Target: flagellar assembly factor FliW from Treponema sp.: MSEQSEIFEKKLLIEKGLLGFETITNYSLTHADLEPFMWLKAEGEKNLAFLVVDPFILFSDYEIDVDDNSLSEIDIKNPSDVVVLTILTVSKTGEEPTANLQGPVIVNKNNNKAIQVVLSDPRWMTKHSITNQLETRGA

Starting nanobody (VHH), numbered sequentially along the chain: QVQLQESGGGLVQPGGSLRLSCAASGSISKFYSMGWYRQAPGKQRELVAAILLFDYTSYADSVKGRFTISRDNAKNTVYLQMNSLKPEDTAVYYCTAIGARGFKRYWGQGTQVTVSS

Here is the predicted structure of the unmutated complex.
Amino acid sequence: MSEQSEIFEKKLLIEKGLLGFETITNYSLTHADLEPFMWLKAEGEKNLAFLVVDPFILFSDYEIDVDDNSLSEIDIKNPSDVVVLTILTVSKTGEEPTANLQGPVIVNKNNNKAIQVVLSDPRWMTKHSITNQLETRGA
Amino acid sequence: QVQLQESGGGLVQPGGSLRLSCAASGSISKFYSMGWYRQAPGKQRELVAAILLFDYTSYADSVKGRFTISRDNAKNTVYLQMNSLKPEDTAVYYCTAIGARGFKRYWGQGTQVTVSS
């Protein structure tokens, strides 16, 4: 039997909000229909949700350096308590889906607090096509 | 400094099984993620299996139902149980891990899996 049939939900507090949505702080994280994607849904806002994924499974060269101030804002005490999510943009038709590798959401899995950071590394941009990653991972 | 050492590769007939192990050693004892990639000659490296956020597992479509990833945190070891092997599974299998501090990715040297036909 598949263990993936159980409902997964984590309630997240993003005290400073997401860029462009700074007044909304309570979210839930649930599995999307298509693995390995997840939904980051604004609680109390029926029409606001973000598709997210762990960026390290799509981008084998992805690496980040999160500043200590950002980690302390969500009370990270051990680095192993971190979860990294990237927000995806999926268009209606014809446009390639993209990932925001410059602005990952960092989650403390012990207290479910999260913060969106803006990385300074110029390799990471707000719109990285994920079509190439899908086409280049093999046949 | 982190070193990843794969073991368990080899030659196997179609329909057979292998279990890969990857032990991590060095100055980092905690990892954000551990997983397996593979690369066949002339092809690009592809994800096989990974342990993701909240210990969720993800698999390539081509291996779902046949391969199982697991890890033993006390031993800093990740395993890949490969069942019902097919000739198209022939590849060098690489262990990978992301350090929990600094989020750097580490790669093993690889272990050859050959499924004879």

All structures and binding effects were computed, with variants judged by a model's assessment of the interface rather than by experiment.

## Variant 1: S58Y

Binder Ser58, in CDR2, only grazed target Pro36. Tyrosine there gave a better predicted binder, which became the parent. Its ring rested against Pro36, probably covering surface that serine was too short to reach.

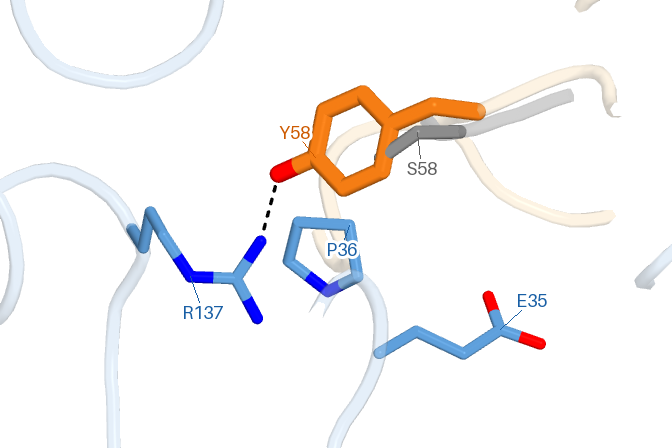
S58Y near target Glu35, Pro36 and Arg137, with the old side chain gray, the new one orange and target residues blue. Dashes in these pictures mark polar contacts in a single prediction; the text counts only contacts that most of the models share.

## Variant 2: T57L

Thr57, also in CDR2, had no consistent contact with FliW. The mutation was predicted to be tolerated, with no real gain, and was not kept. Leucine found no partner either, so its extra hydrophobic surface apparently went unused.

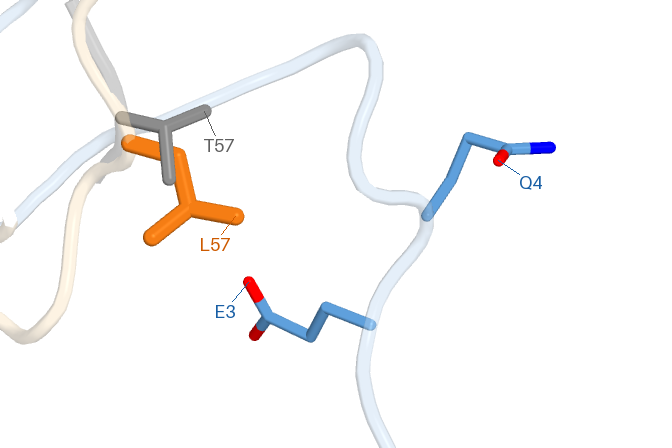
T57L near target Glu3 and Gln4.

## Variant 3: Y56W+Y58N

In CDR2, Tyr56 lay against target His31 and Glu35 and hydrogen-bonded to the latter, while Tyr58 covered Pro36. The variant ranked worse and was dropped. It could not be placed reliably on the target. Losing the Tyr56 hydroxyl or the Tyr58 ring could have mattered, but the two were not separated.

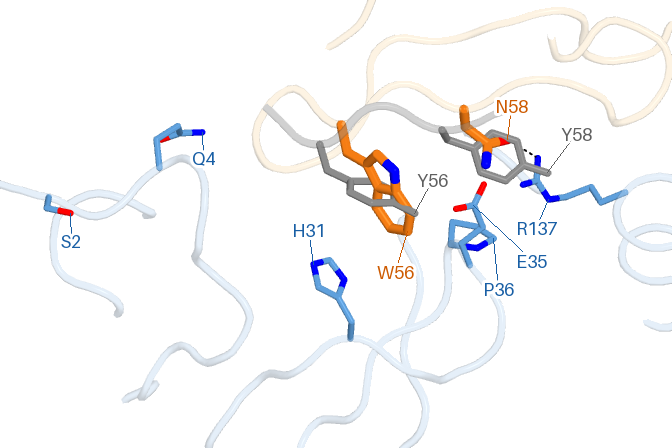
Y56W+Y58N with target His31, Glu35, Pro36 and Arg137.

## Variant 4: Y32F+T57N

Tyr32, in CDR1, touched target Asp54, Phe56, Val82, Val83 and Val84, and hydrogen-bonded to Asp54 and the Val84 backbone. Binder Thr57 had no regular partner. The predicted effect was negative, and the parent stayed. The modelled complex was uncertain. Phenylalanine lacks tyrosine's hydrogen-bonding hydroxyl, making Y32F the likelier cause, although T57N could have contributed.

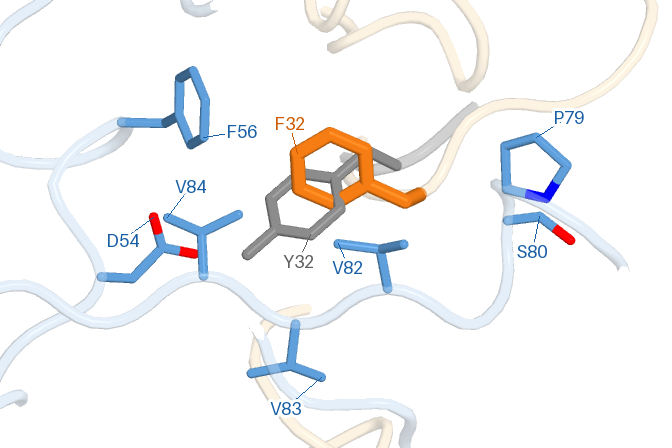
Y32F with target Asp54, Phe56 and Val82 to Val84.

## Variant 5: I98E

Ile98, in CDR3, sat against target Phe56. Glutamate was predicted to be severely damaging and was rejected. No dependable binding geometry emerged. A carboxylate would plausibly be costly to bury beside an aromatic ring and near the target's acidic Asp54.

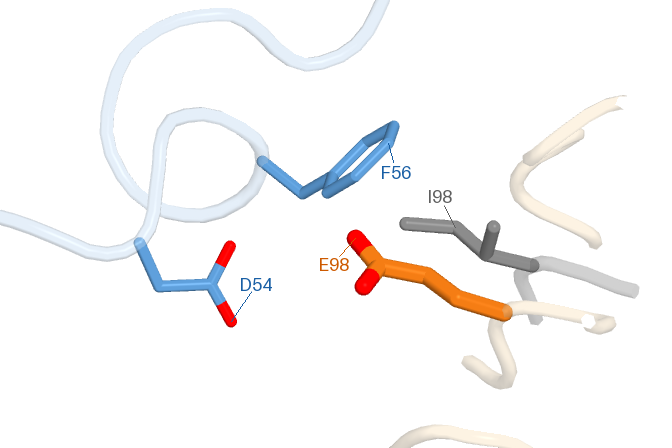
I98E beside target Asp54 and Phe56.

## Variant 6: F103L

Phe103, in CDR3, contacted a hydrophobic group of target residues: Phe56, Ile64, Val82 and Val84. The leucine variant ranked far better and became the parent. Leu103 kept only the Ile64 contact, so the contacts alone did not explain the gain. Perhaps the smaller side chain let the loop settle more comfortably.

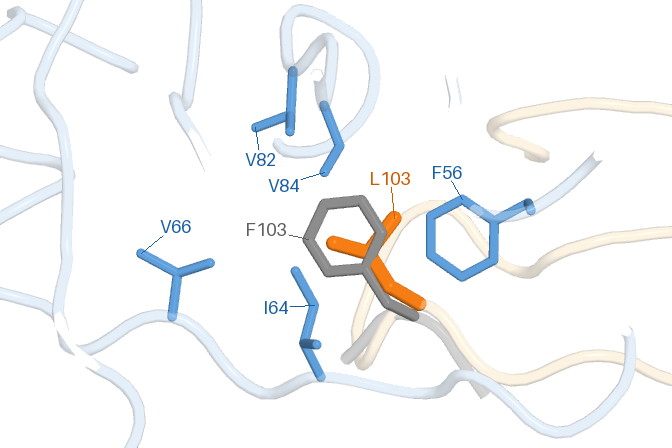
F103L among target Phe56, Ile64, Val66, Val82 and Val84.

## Variant 7: Y58K+L103F

In this parent, Tyr58 touched target Glu35 and Pro36 and hydrogen-bonded to Arg137, while Leu103 met Ile64. The double mutant was a much poorer predicted binder and was discarded. Its position on FliW was unresolved. Restoring phenylalanine undid the previous gain and may have been sufficient cause, though lysine near target Arg137 could also have been repulsive.

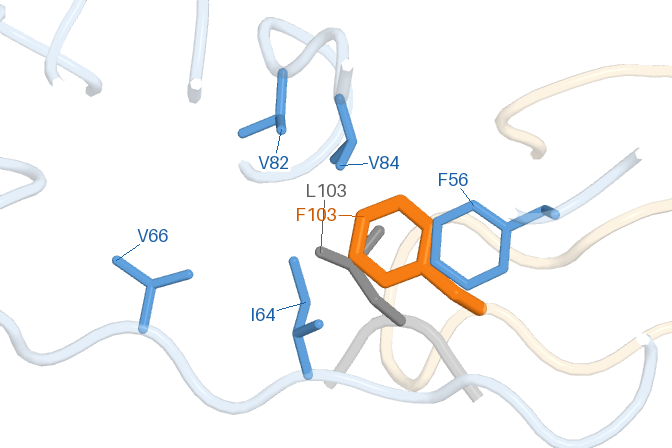
L103F among target Phe56, Ile64, Val66, Val82 and Val84.

## Variant 8: Y56R

Binder Tyr56 still lay against target His31 and Glu35, with a hydrogen bond to the glutamate. Arginine was inferior by the score and was not retained. It touched and hydrogen-bonded to His31 and formed a salt bridge with Glu35, while binder Ala100 lost contact with target Ser80. The new charge pair apparently did not make up for the tyrosine ring.

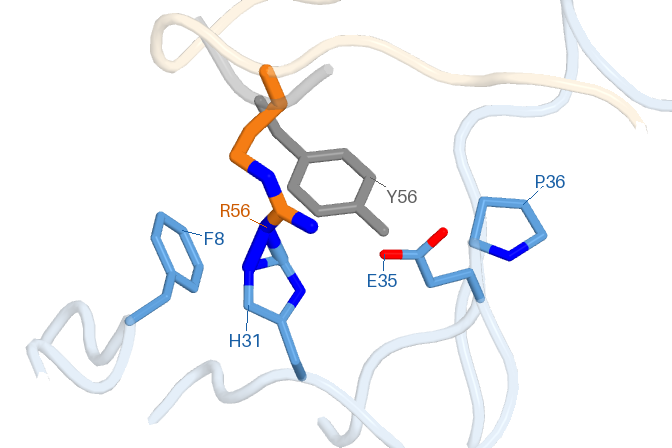
Y56R with target Phe8, His31, Glu35 and Pro36.

## Variant 9: R101K

Arg101, in CDR3, only brushed target Pro79. With lysine, the variant ranked about level with the parent, which was kept. Lys101 lay more fully against Pro79, and binder Tyr58 traded target Glu35 for Ile57. Either long, basic side chain seemed adequate.

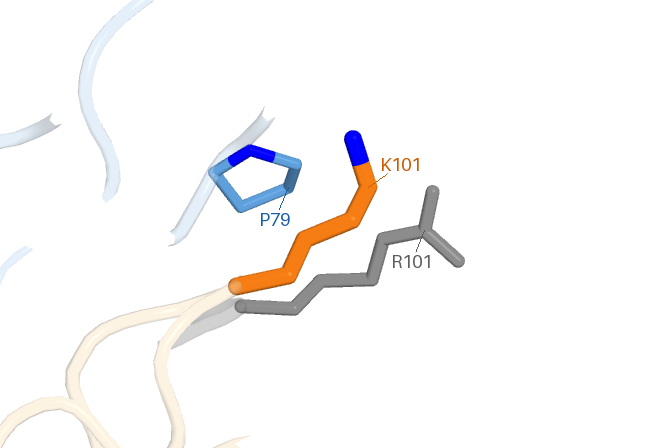
R101K beside target Pro79.

## Variant 10: G102R+K104R

In CDR3, Gly102 and Lys104 made only marginal contact with target Ile64 and Glu63, respectively. The pair was predicted to be advantageous and was carried forward. Arg102 reached target Asp65, and Arg104 lay along Glu63. Binder Arg101 gained salt bridges to Asp65 and Asp68, and Leu103 reached target Phe56. A more basic loop probably suited this acidic stretch, although neither mutation was tested alone.

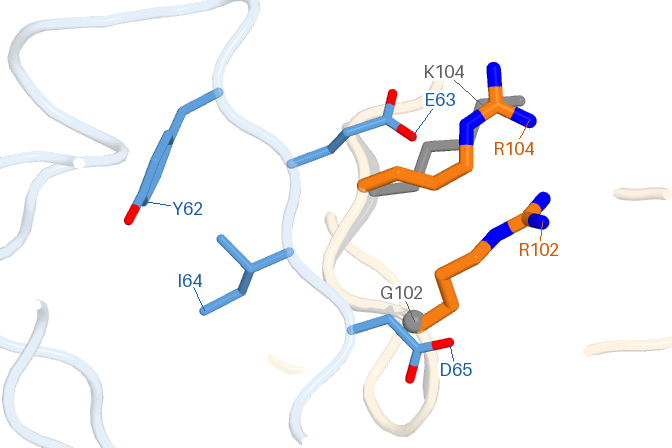
G102R+K104R along target Tyr62, Glu63, Ile64 and Asp65.

## Variant 11: L53A+Y58S

Leu53, in CDR2, contacted target Met38, Asp54 and Val83. Tyr58 touched Pro36 and Arg137, hydrogen-bonding to the arginine. The predicted effect was neutral, and the parent was unchanged. Ala53 retained only Val83, and Ser58 only the hydrogen bond to Arg137. Since tyrosine had earlier outranked serine, a benefit from shrinking residue 53 may have offset a loss at 58.

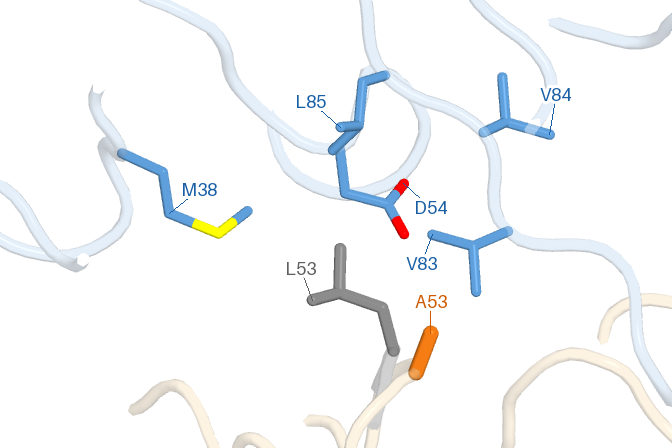
L53A with target Met38, Asp54 and Val83 to Leu85.

## Variant 12: A100G

Ala100, in CDR3, touched target Pro79 and Ser80. Glycine left the ranking essentially unchanged and was not adopted. It barely reached Pro79, and binder Arg101 and Leu103 lost their respective contacts with target Pro79 and Phe56. A new salt bridge from Arg102 to target Asp65 may have compensated.

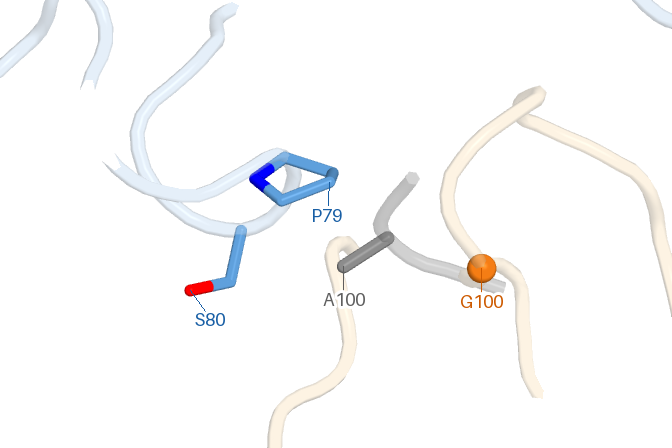
A100G beside target Pro79 and Ser80.

## Variant 13: L53S+T57P

Binder Leu53 lay against target Met38, Asp54 and Val83, while Thr57 remained without a partner. This variant was superior by the score and became the parent. Ser53 hydrogen-bonded to Asp54, and Pro57 skimmed target Gln4.

Nearby, binder Leu52 reached Asp54, Phe54 reached Leu29, and Asp55 formed a salt bridge with Lys109, while Tyr56 let go of Glu35. Serine probably suited the target's aspartate better than leucine, and proline may have stiffened CDR2, but the credit could not be divided.

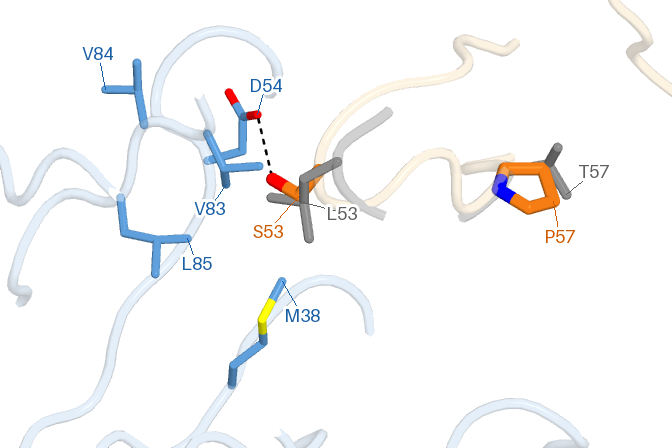
L53S+T57P with target Met38, Asp54 and Val83 to Leu85.

## Variant 14: Y32L

Binder Tyr32 still hydrogen-bonded to target Asp54 and the Val84 backbone, with its ring among Phe56 and Val82 to Val84. Leucine made a poorer predicted binder and was rejected. It touched only Ser80 and Val82. Binder Tyr56 regained Glu35, but Leu52 and Ser53 lost Asp54, and Asp55 lost Lys109. Together with variant 4, this suggested that tyrosine's reach and hydroxyl anchored the interface.

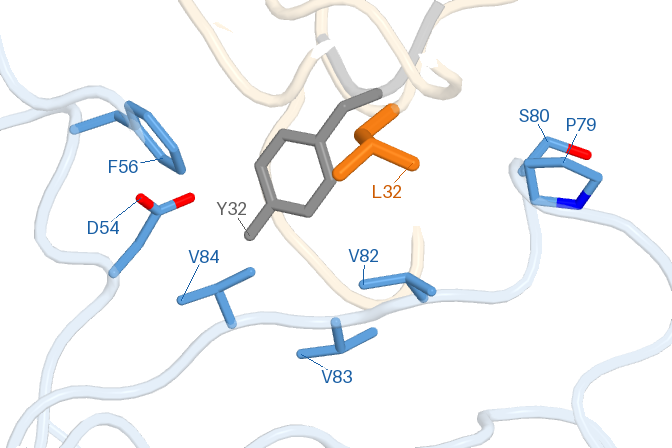
Y32L with target Asp54, Phe56, Ser80 and Val82 to Val84.

## Variant 15: L52K+R101M

Leu52, in CDR2, contacted target Asp54 and Ile57, and binder Arg101 rested on Pro79. The variant ranked far worse and was dropped. Lys52 formed a salt bridge with Asp54 but lost Ile57, while Met101 kept Pro79. The binder's Ser53 hydrogen bond, Asp55 salt bridge and Arg104 contact disappeared. Lysine may have disrupted the arrangement around Asp54, though removing a positive charge from CDR3 could also have hurt.

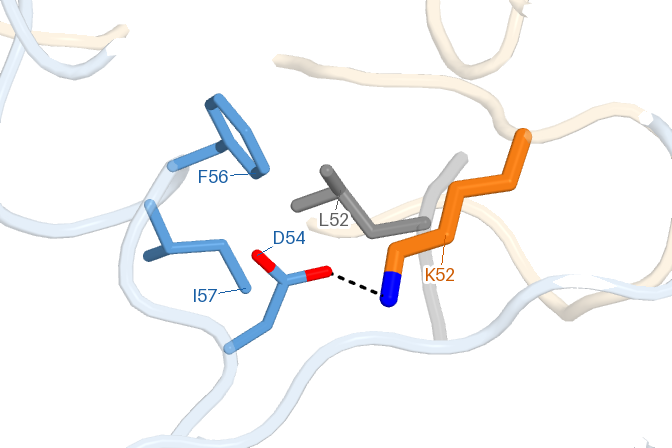
L52K with target Asp54, Phe56 and Ile57.

## Variant 16: S53I+P57I

Binder Ser53 hydrogen-bonded to target Asp54, and Pro57 lightly touched Gln4. The two isoleucines were predicted to be damaging and were not kept. Ile53 met Val83 instead of Asp54, and the binder's Ile57 had no lasting contact. Tyr56 gained target Glu35 and Pro36, but Leu52 lost Asp54, Asp55 lost Lys109, and Tyr58 lost target Ile57. The result was consistent with a preference for a small residue at 53, proline at 57, or both.

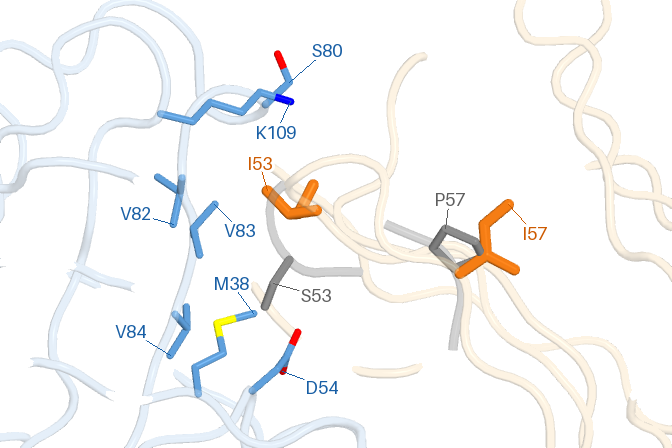
S53I+P57I with target Met38, Asp54, Val83 and Lys109.

## Variant 17: Y56G+L103Y

Binder Tyr56 lay against target His31. Leu103 touched target Phe56 and Ile64 and shared a backbone hydrogen bond with Ile64. The predicted effect was negative, so the parent stood.

Gly56 made no persistent contact. Tyr103 kept both Ile64 interactions and added Val82 and a hydrogen bond to the Pro79 backbone, but lost Phe56. CDR2 gained contacts with target Met38, His31 and Lys109, while losing its links to Asp54 and its Lys109 salt bridge. Removing the ring at 56 or restoring one at 103 could each have been responsible.

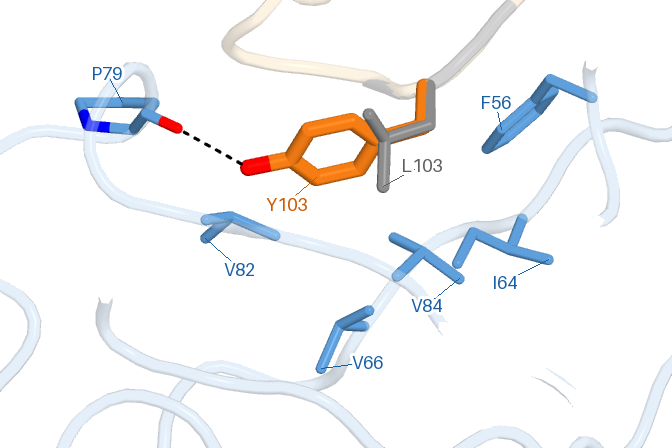
L103Y with target Phe56, Ile64, Pro79 and Val82.

## What the predictions favor against FliW

Variant 13 was the best design overall, carrying L53S+T57P+S58Y+G102R+F103L+K104R. It ranked far better than the start, and its modelled interface was confident.

Final sequence: QVQLQESGGGLVQPGGSLRLSCAASGSISKFYSMGWYRQAPGKQRELVAAILSFDYPYYADSVKGRFTISRDNAKNTVYLQMNSLKPEDTAVYYCTAIGARRLRRYWGQGTQVTVSS

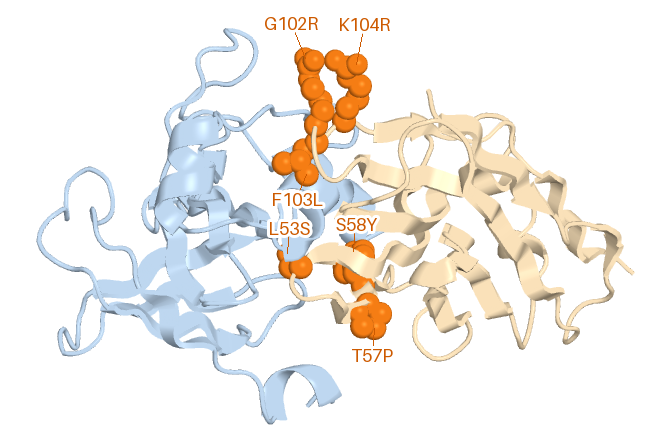
The final complex, with FliW pale blue, the nanobody pale orange and side chains that differ from the start as orange spheres.

The predictions favored an interface centered on target Asp54 and Phe56. Binder Tyr32 supplied both a ring and hydrogen bonds there, with hydrophobic Leu52 and Ile98 alongside and a small, polar Ser53 facing the aspartate. Leucine at 103, against target Phe56 and Ile64, gave the largest predicted gain.

Around this center, the favored CDR2 had tyrosine at 56 against target His31, tyrosine at 58 against Pro36 and Arg137, and proline at 57, adopted together with Ser53. Binder Phe54, near target Phe8 and Leu29, and Asp55, paired with Lys109, also contributed contacts but were never varied. A basic CDR3 was favored beside the target's acidic Glu63 and Asp65, while positions 100 and 101 tolerated conservative changes.

The predictions argued against glutamate at 98, phenylalanine at 103, arginine at 56 and replacing Tyr32. Lysine at 52 and isoleucine at 53 were also suspect, though tested only in pairs. Extra contacts or a new salt bridge did not by themselves make a better predicted binder.